Q: A lysine near the N-terminus of the bacterial Killer protein lies against a tryptophan and a tyrosine of this antibody Fv.

The target is: MIKSLKHKGLEEFFNSGSTRGIQAAHANKLRMQLAALDTATVIEDMNIPGYRLHPLKGDRKGLWSITVNGNWRVTFEFTDGNVYIVNYEDYH

The starting Fv is: VH: QVQLVQSGAEVKKPGASVKVSCKASGYTSTGREMHWVRQAPGQGLEWMGRINPFLGAIKYAPRLQDRVTMTRDTSTSTVYMELSSLRSEDTAVYYCARYSTFIHDDELVWGQGTTVTVSS VL: DVVMTQSPLSLPVTLGQPASISCKSSQSLLDLEGYIWLNWFQQRPGQSPRRLIYKGSNRASGVPDRFSGSGSGTDFTLKISRVEAEDVGVYYCMQDLRYPLTFGQGTRLEIK

A model of the two together, with the target as the first chain:
Amino acid sequence: MIKSLKHKGLEEFFNSGSTRGIQAAHANKLRMQLAALDTATVIEDMNIPGYRLHPLKGDRKGLWSITVNGNWRVTFEFTDGNVYIVNYEDYH
Amino acid sequence: QVQLVQSGAEVKKPGASVKVSCKASGYTSTGREMHWVRQAPGQGLEWMGRINPFLGAIKYAPRLQDRVTMTRDTSTSTVYMELSSLRSEDTAVYYCARYSTFIHDDELVWGQGTTVTVSS
Amino acid sequence: DVVMTQSPLSLPVTLGQPASISCKSSQSLLDLEGYIWLNWFQQRPGQSPRRLIYKGSNRASGVPDRFSGSGSGTDFTLKISRVEAEDVGVYYCMQDLRYPLTFGQGTRLEIK
């Protein structure tokens, strides 16, 4: 279950469906990804084809990443069935 | 400025149900997560659950999950909390609260409270 | 559930003097990025709660500077540098890291 988001535009989308702070072309994918995160009980529930779920390394160790489209990622902490600090970032 | 306006006080008999409404009024820019909290007379605060306004996901407090139902009417910006199989221990003031899930946001707005009295 | 324990439960204070309220959690309230998931609320007699402090030490909008929050991990403190008559009420800590959200028992602040 999603507890917190650190991206303002993604948080507005999560709570209202507003695409004002996200890329409108990503809206359908992000809706599906947020719904999956909000219902996941174990991290393996996010191992969905096309998401390319993987843990982050180094200074970002403890976070997970899934692919939105192109260079865009959703990153998050997953602990005890809860999802924290969800971010939406352009990965270059 | 957003305000949360709740339905009026109710008196119920044991075994009945109560449905409390909470409507956002005044200026509102976007939906926000809505929480319910109750306070028995002379006692502290107890969280009852939350509802996500867009995806519709709900989380209930485990102690209440068999008796509480939360719903939303997006057309009227109103959320509802229904508590069934009422007991005298359910006598309390019931608050709704508008809560931000953005890590840097300080928005938290409380309704005025709804007194529910359960008496035989 | 995360248990929140406040002390003292009753706090008589002389006007103009400082006040300090302790809150302890049964588990750490830190996330992986170091955010502290602790809030302080004030409830005046007959009113809804009002948030004073969020994320451990951040003062909410419109809250006077005499209120401050501090602490880390499991030990937290709310301080009022100089108590005013309007500060009478019950103060609650609350954790919002884990479901269910849980509150301390409350501390009743009174002017003696």
């Amino acid at each position: 279950m999603i507890k917190s988001l650190k991206h303002k535009g993604l948080e507005e989308f999560f709570n209202s469906g507003s695409t004002r702070g996200i890329q409108a072309a990503h809206a359908n994918k992000l809706r599906m990804q947020l719904a999956a995160l909000d219902t996941a009980t174990v991290i393996e529930d996010m191992n969905i084809p096309g998401y390319r779920l993987h843990p982050l390394k180094g200074d970002r160790k403890g976070l997970w990443s899934i692919t939105v489209n192109g260079n865009w990622r959703v990153t998050f902490e997953f602990t005890d069935g809860n999802v924290y600090i969800v971010n939406y970032e352009d990965y270059h | 400025q957003v305000q949360l306006v709740q339905s009026g006080a109710e008196v119920k008999k044991p075994g009945a149900s109560v449905k409390v409404s909470c409507k956002a009024s005044g200026y509102t820019s976007t939906g926000r997560e809505m929480h319910w909290v109750r306070q028995a007379p002379g006692q502290g605060l107890e969280w009852m659950g939350r509802i996500n306004p867009f995806l519709g996901a709900i989380k209930y407090a485990p102690r209440l999950q068999d008796r509480v139902t939360m719903t939303r009417d997006t057309s009227t910006s109103t959320v509802y909390m229904e508590l069934s199989s009422l007991r005298s221990e359910d006598t309390a003031v019931y608050y709704c609260a508008r809560y931000s899930t953005f890590i840097h946001d300080d928005e938290l707005v409380w309704g005025q409270g709804t007194t529910v009295t359960v008496s035989s | 559930d995360v248990v929140m324990t406040q002390s003292p439960l009753s706090l008589p204070v002389t006007l103009g003097q400082p006040a300090s309220i302790s809150c302890k959690s049964s588990q750490s309230l830190l996330d992986l990025e170091g955010y502290i998931w602790l809030n302080w609320f004030q409830q005046r007699p007959g009113q809804s709660p009002r948030r004073l402090i969020y994320k451990g030490s951040n003062r909410a909008s419109g809250v006077p500077d005499r209120f401050s929050g501090s602490g880390s991990g499991t030990d937290f403190t709310l301080k009022i540098s100089r108590v005013e008559a309007e500060d009478v009420g019950v103060y609650y800590c609350m954790q919002d890291l884990r479901y269910p959200l849980t509150f301390g028992q409350g501390t009743r602040l009174e002017i003696k």

How are its variants compared?

A: The interfaces are generated by a model and then scored, so structures and binding effects are predictions, not measurements. Each trial is made on the best design so far, the reference, and compared with it. Numbering is sequential along each chain. Antibody residues are marked VH or VL, and the others belong to the target.

Q: What does VL Trp37His do in CDR-L1?

A: It is predicted to bind more tightly and becomes the reference. Tryptophan rests against Lys3 and Ser4, histidine against Lys3 alone. The pose shifts: VH Gly31 and VH Arg50 gain hydrogen bonds to the backbones of Asn15 and Asp38 respectively, while VH Arg32 loses its salt bridge with Glu11. The benefit may come from this repositioning.

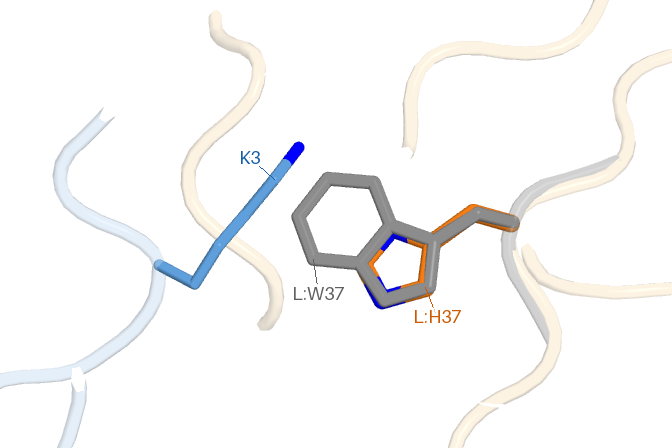
VL Trp37His beside Lys3, with the old binder laid onto the new pose, the old side chain gray, the new one orange and the target blue. Each close-up shows one of several predicted models, with close polar atoms joined by dashes; the description keeps to bonds found in a majority of the models.

Q: And VH Lys59Thr, in CDR-H2?

A: That comes out behind in the prediction, so lysine stays. It hydrogen-bonds to the Thr39 backbone, whereas threonine leans on Met1. The pose moves and both backbone bonds just gained disappear, suggesting that lysine's reach helps hold the arrangement.

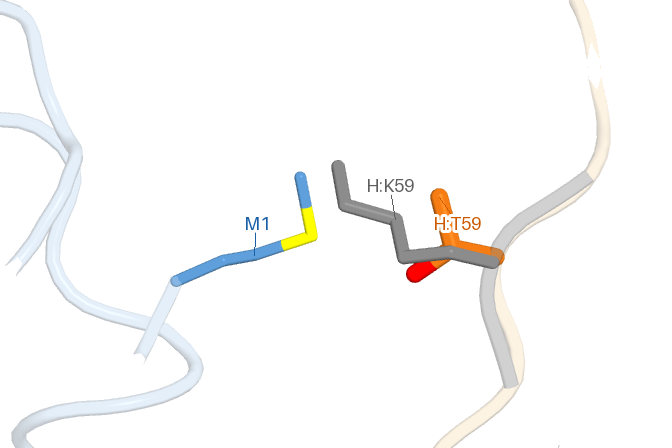
VH Lys59Thr near target Met1, with the old binder laid onto the new pose.

Q: What about its neighbour, VH Ile58Gln?

A: The swap is predicted to be deleterious and is dropped. Both side chains only graze Thr39, so the contacts do not explain the result.

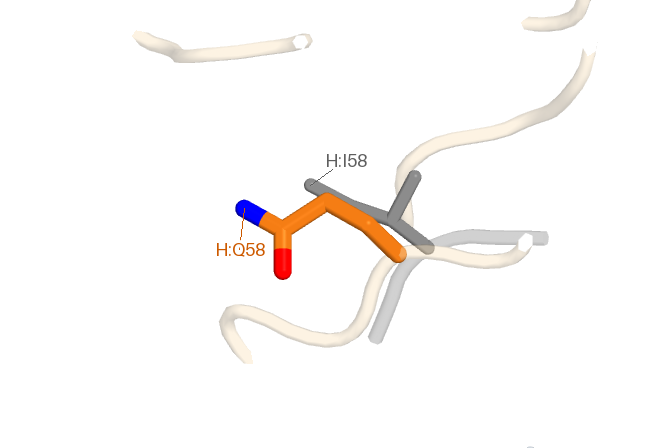
VH Ile58Gln, with no target residue close enough to draw.

Q: How does VH Ala57Val fare?

A: Valine is predicted to bind more weakly, and alanine stays. Alanine fits against Ala35 on a target helix. Valine meets Asp38 instead, and the pose shifts, again breaking the bonds to the Asn15 and Asp38 backbones. A branched side chain is probably too bulky here.

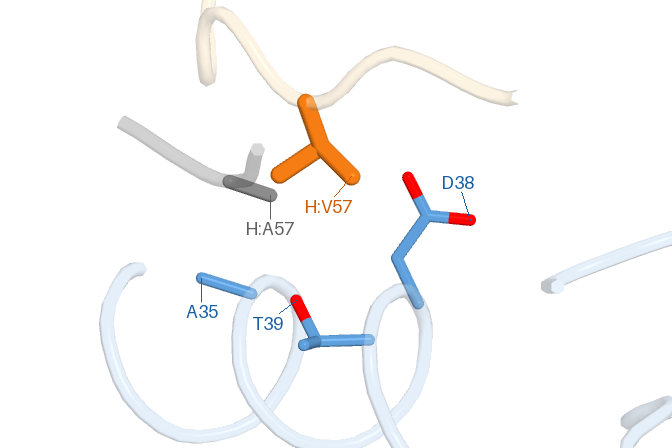
VH Ala57Val with target Ala35, Asp38 and Thr39.

Q: What happens with VL Glu33Phe + VL Leu97Glu?

A: The pair falls behind in the prediction, and neither is kept. At VL 33, phenylalanine retains contact with Tyr84 and adds Ile85, but cannot make glutamate's hydrogen bond to Ser4. In CDR-L3, VL Glu97 keeps the backbone bond to Asn82 and adds one from its side chain. Several contacts elsewhere are lost, and the blame cannot be assigned to either swap.

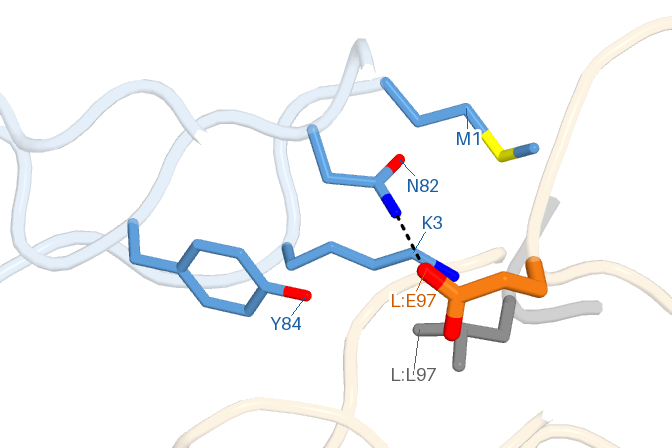
VL Leu97Glu among target Met1, Lys3, Asn82 and Tyr84.

Q: And VL Arg98Asn, also in CDR-L3?

A: It is predicted to be neutral, leaving the reference unchanged. Arginine forms a salt bridge with Asp80, while asparagine merely brushes Met1, Asp80 and Asn82. That charge pair seems to add little, perhaps because water competes for both partners.

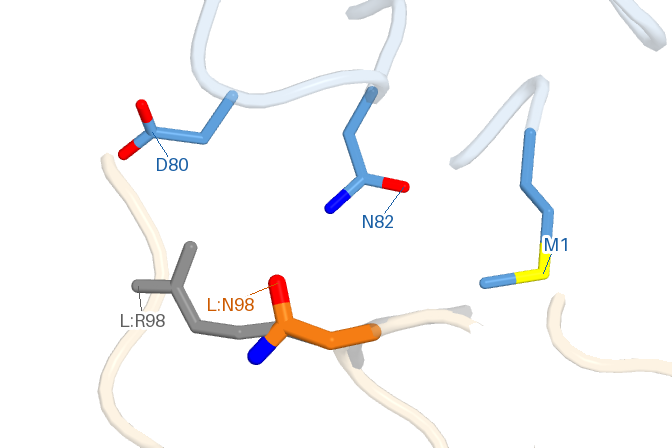
VL Arg98Asn with target Met1, Asp80 and Asn82.

Q: What of VL Glu33Tyr + VL His37Trp?

A: Together they come out ahead in the prediction and form the new reference. Tyrosine trades the Ser4 hydrogen bond for one to Glu77 and lies against Glu77, Tyr84 and Ile85. The restored tryptophan touches Lys3, as histidine does. A ring with a polar tip plausibly suits this partly hydrophobic, partly acidic patch, though the trial does not separate the swaps.

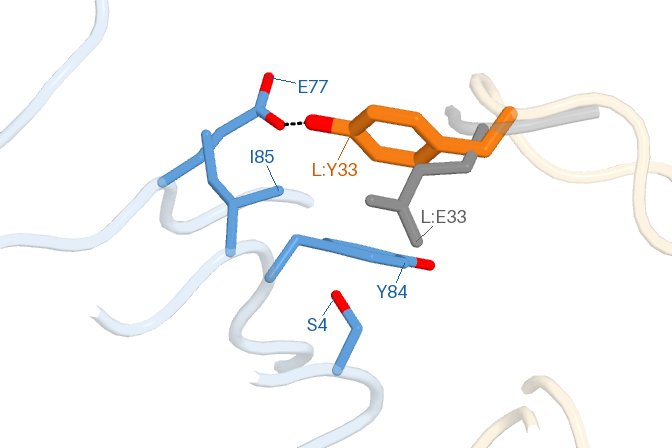
VL Glu33Tyr with target Ser4, Glu77, Tyr84 and Ile85.

Q: How does VH Ala57Ser compare?

A: The prediction is about level, so alanine remains. Both residues sit against Ala35 and Asp38, and serine adds a hydrogen bond to Asp38. Taken with valine, this suggests that small size matters more here than polarity.

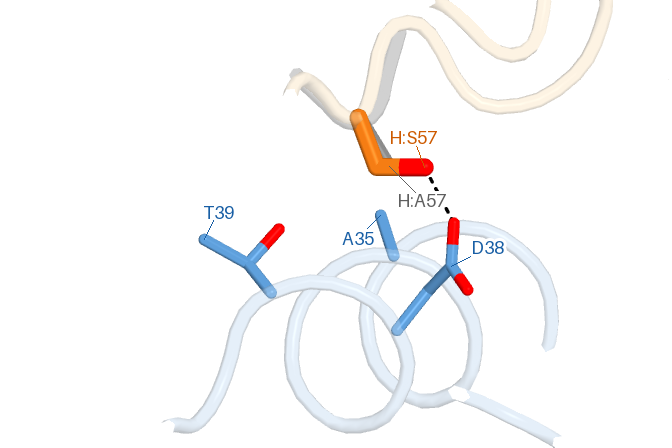
VH Ala57Ser beside target Ala35, Asp38 and Thr39.

Q: What does VL Leu30Val do in CDR-L1?

A: Predicted binding hardly changes, and the swap is not kept. Neither residue has a lasting contact with the target, although nearby VL Leu32 picks up Tyr84.

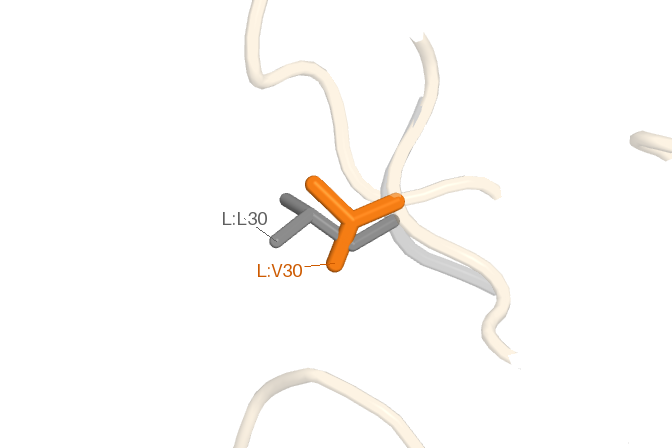
VL Leu30Val, with no target residue near enough to show.

Q: And VH Leu55Tyr, in CDR-H2?

A: This variant is predicted to bind more weakly, so leucine stays. Leucine nestles among the helical residues Phe14, Arg31, Leu34 and Ala35. Tyrosine hydrogen-bonds to the Phe13 and Phe14 backbones but gives up Ala35, and VH Ala57 loses Asp38. The compact aliphatic fit appears to be worth more than the added bonds.

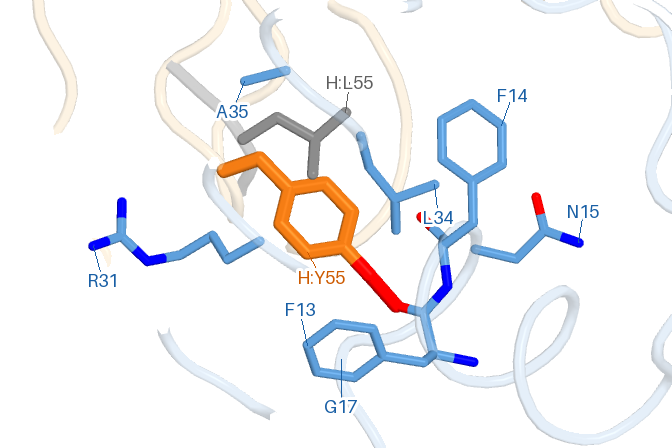
VH Leu55Tyr amid target Phe13, Phe14, Arg31, Leu34 and Ala35.

Q: What about VH Phe54Arg + VL Tyr33Phe?

A: They come out far behind in the prediction and are discarded. VH Phe54 lies against Phe13, Gly17 and Arg31, whereas arginine runs along Asn15, Ser16 and Gly17, possibly repelled by Arg31. Without the hydroxyl, VL Phe33 loses the Glu77 bond and settles against Lys6, Leu63 and Ile85. The pose shifts, and VH Leu55 parts from Arg31 and Ala35. Either swap, or both, could be responsible.

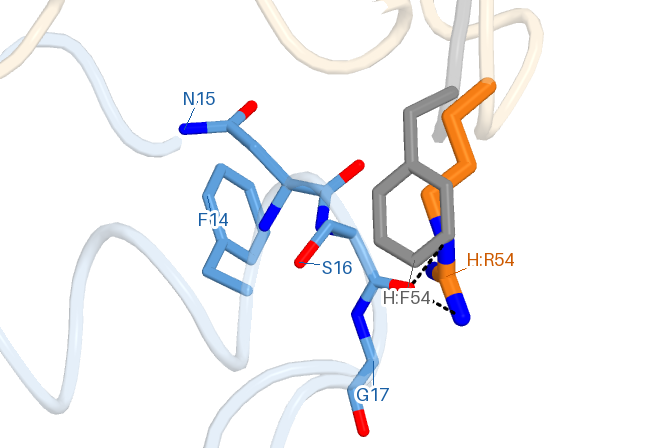
VH Phe54Arg by target Phe14, Asn15, Ser16 and Gly17, with the old binder laid onto the new pose.

Q: How does VL Leu32Tyr fare?

A: The effect is predicted to be neutral, and leucine is retained. Leucine touches Thr79, while tyrosine finds no steady partner, so that contact looks dispensable.

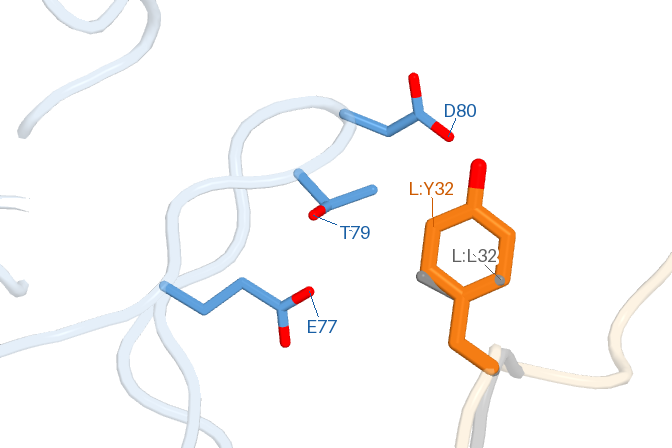
VL Leu32Tyr with target Glu77, Thr79 and Asp80.

Q: What does the charge reversal VH Glu33Arg do in CDR-H1?

A: It roughly ties with the reference in the prediction and is not carried forward. Glutamate sits close to the like-charged Asp38. Arginine makes a salt bridge there and hydrogen-bonds to the Ile2 backbone, but VH Phe102 loses contact with Ser4 and Glu11. The gains and losses may cancel.

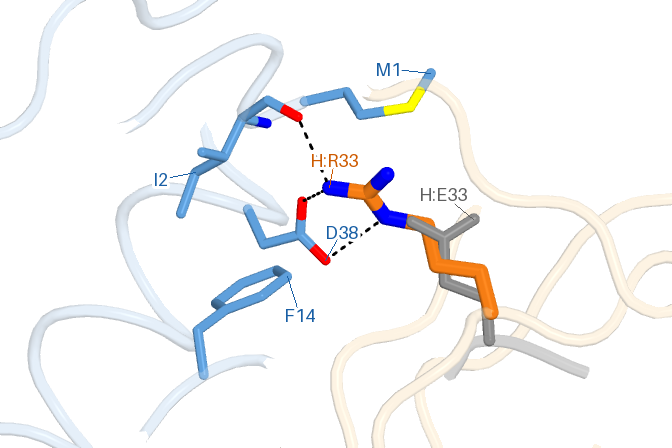
VH Glu33Arg among target Met1, Ile2, Phe14 and Asp38.

Q: And VH Phe102Thr, in CDR-H3?

A: The swap is predicted to be beneficial and enters the reference. Phenylalanine spreads over Lys3, Ser4, Leu5, Glu11 and Phe14. Threonine keeps only Lys3 and Phe14, yet VH His104 gains a hydrogen bond to Glu11. The smaller residue may give the loop room to settle against the target.

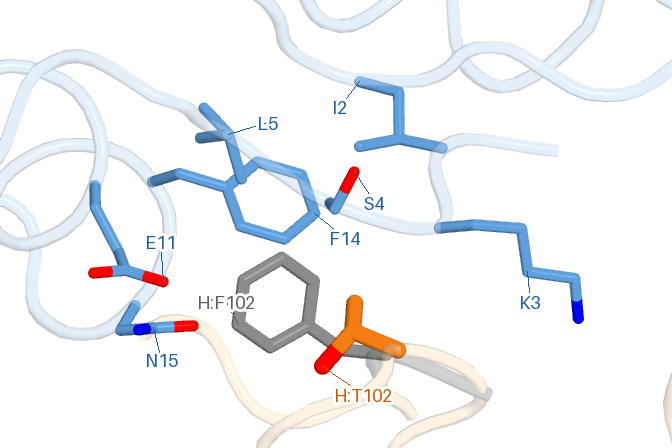
VH Phe102Thr with target Lys3, Ser4, Leu5, Glu11 and Phe14.

Q: What happens with VH Thr30Asn + VL Tyr33His?

A: The pair is predicted to bind about as tightly as the reference, which stands. Either residue at VH 30 only skims the target around Asn15. VL His33 keeps the Glu77 hydrogen bond and the Tyr84 contact but loses Ile85, while VL Asp31 gains a bond to Tyr84. This suggests that another hydrogen-bonding ring can stand in for tyrosine.

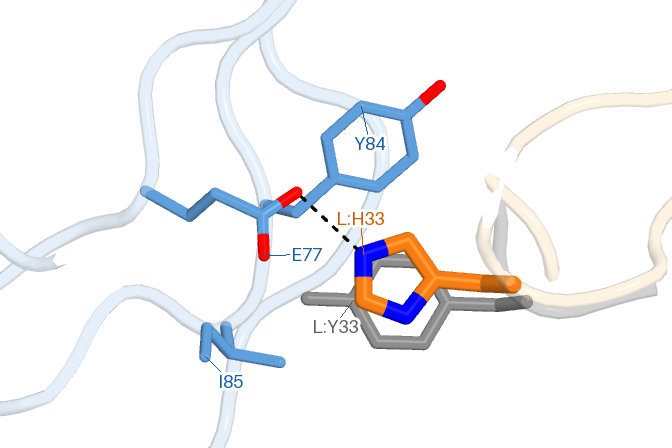
VL Tyr33His beside target Glu77, Tyr84 and Ile85.

Q: What about VH Arg32Lys, in CDR-H1?

A: The prediction shows no real difference, so arginine stays. In this pose it scarcely reaches Asn15, and lysine holds no steady contact, so there is probably little to lose.

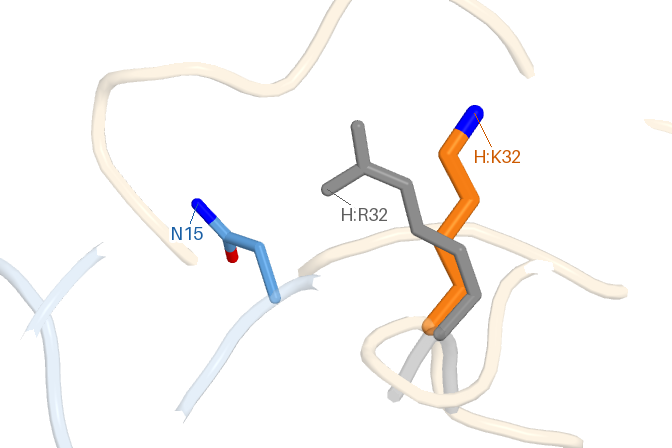
VH Arg32Lys near target Asn15.

Q: Which design ranks highest overall?

A: The one carrying VL Glu33Tyr + VH Phe102Thr, with VL Trp37 as at the start. It comes out far ahead of the starting Fv in the prediction, and its interface is modelled with confidence.

Its sequence is: VH: QVQLVQSGAEVKKPGASVKVSCKASGYTSTGREMHWVRQAPGQGLEWMGRINPFLGAIKYAPRLQDRVTMTRDTSTSTVYMELSSLRSEDTAVYYCARYSTTIHDDELVWGQGTTVTVSS VL: DVVMTQSPLSLPVTLGQPASISCKSSQSLLDLYGYIWLNWFQQRPGQSPRRLIYKGSNRASGVPDRFSGSGSGTDFTLKISRVEAEDVGVYYCMQDLRYPLTFGQGTRLEIK

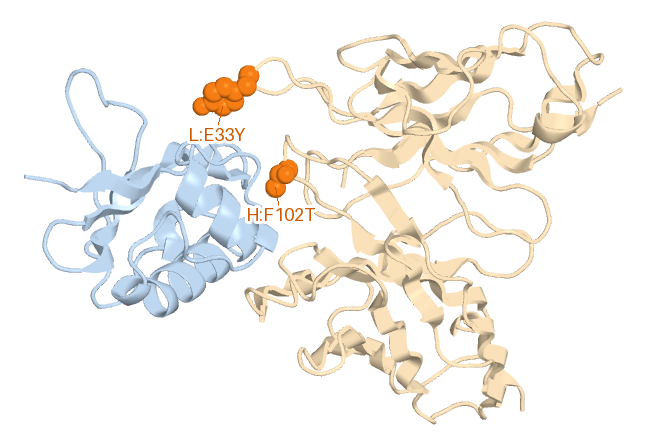
The whole final complex, target pale blue and binder pale orange, with the side chains that differ from the start as orange spheres.

Q: What does this target want from a binder?

A: On the helical face, the predictions favor a compact hydrophobe like VH Leu55 and a small residue at VH 57. They probably also favor the ring of VH Phe54, though it changes only in a paired trial. Long, positive VH Arg50 and VH Lys59 reach Asp38 and the Thr39 backbone.

Around Lys3, the modelled interface uses VL Trp37 and backbone hydrogen bonds from VH Thr101, VH Ile103 and VL Asp96. Threonine is preferred to phenylalanine at VH 102, with VH His104 bonding to Glu11. At Glu77 and Tyr84, the predictions point to a hydrogen-bonding ring at VL 33.

They disfavor valine at VH 57, tyrosine at VH 55, threonine at VH 59, glutamine at VH 58 and both pairs containing VL Phe33, especially the one with VH Arg54. An extra hydrogen bond or salt bridge does not by itself improve predicted binding, so each needs weighing against the packing it displaces.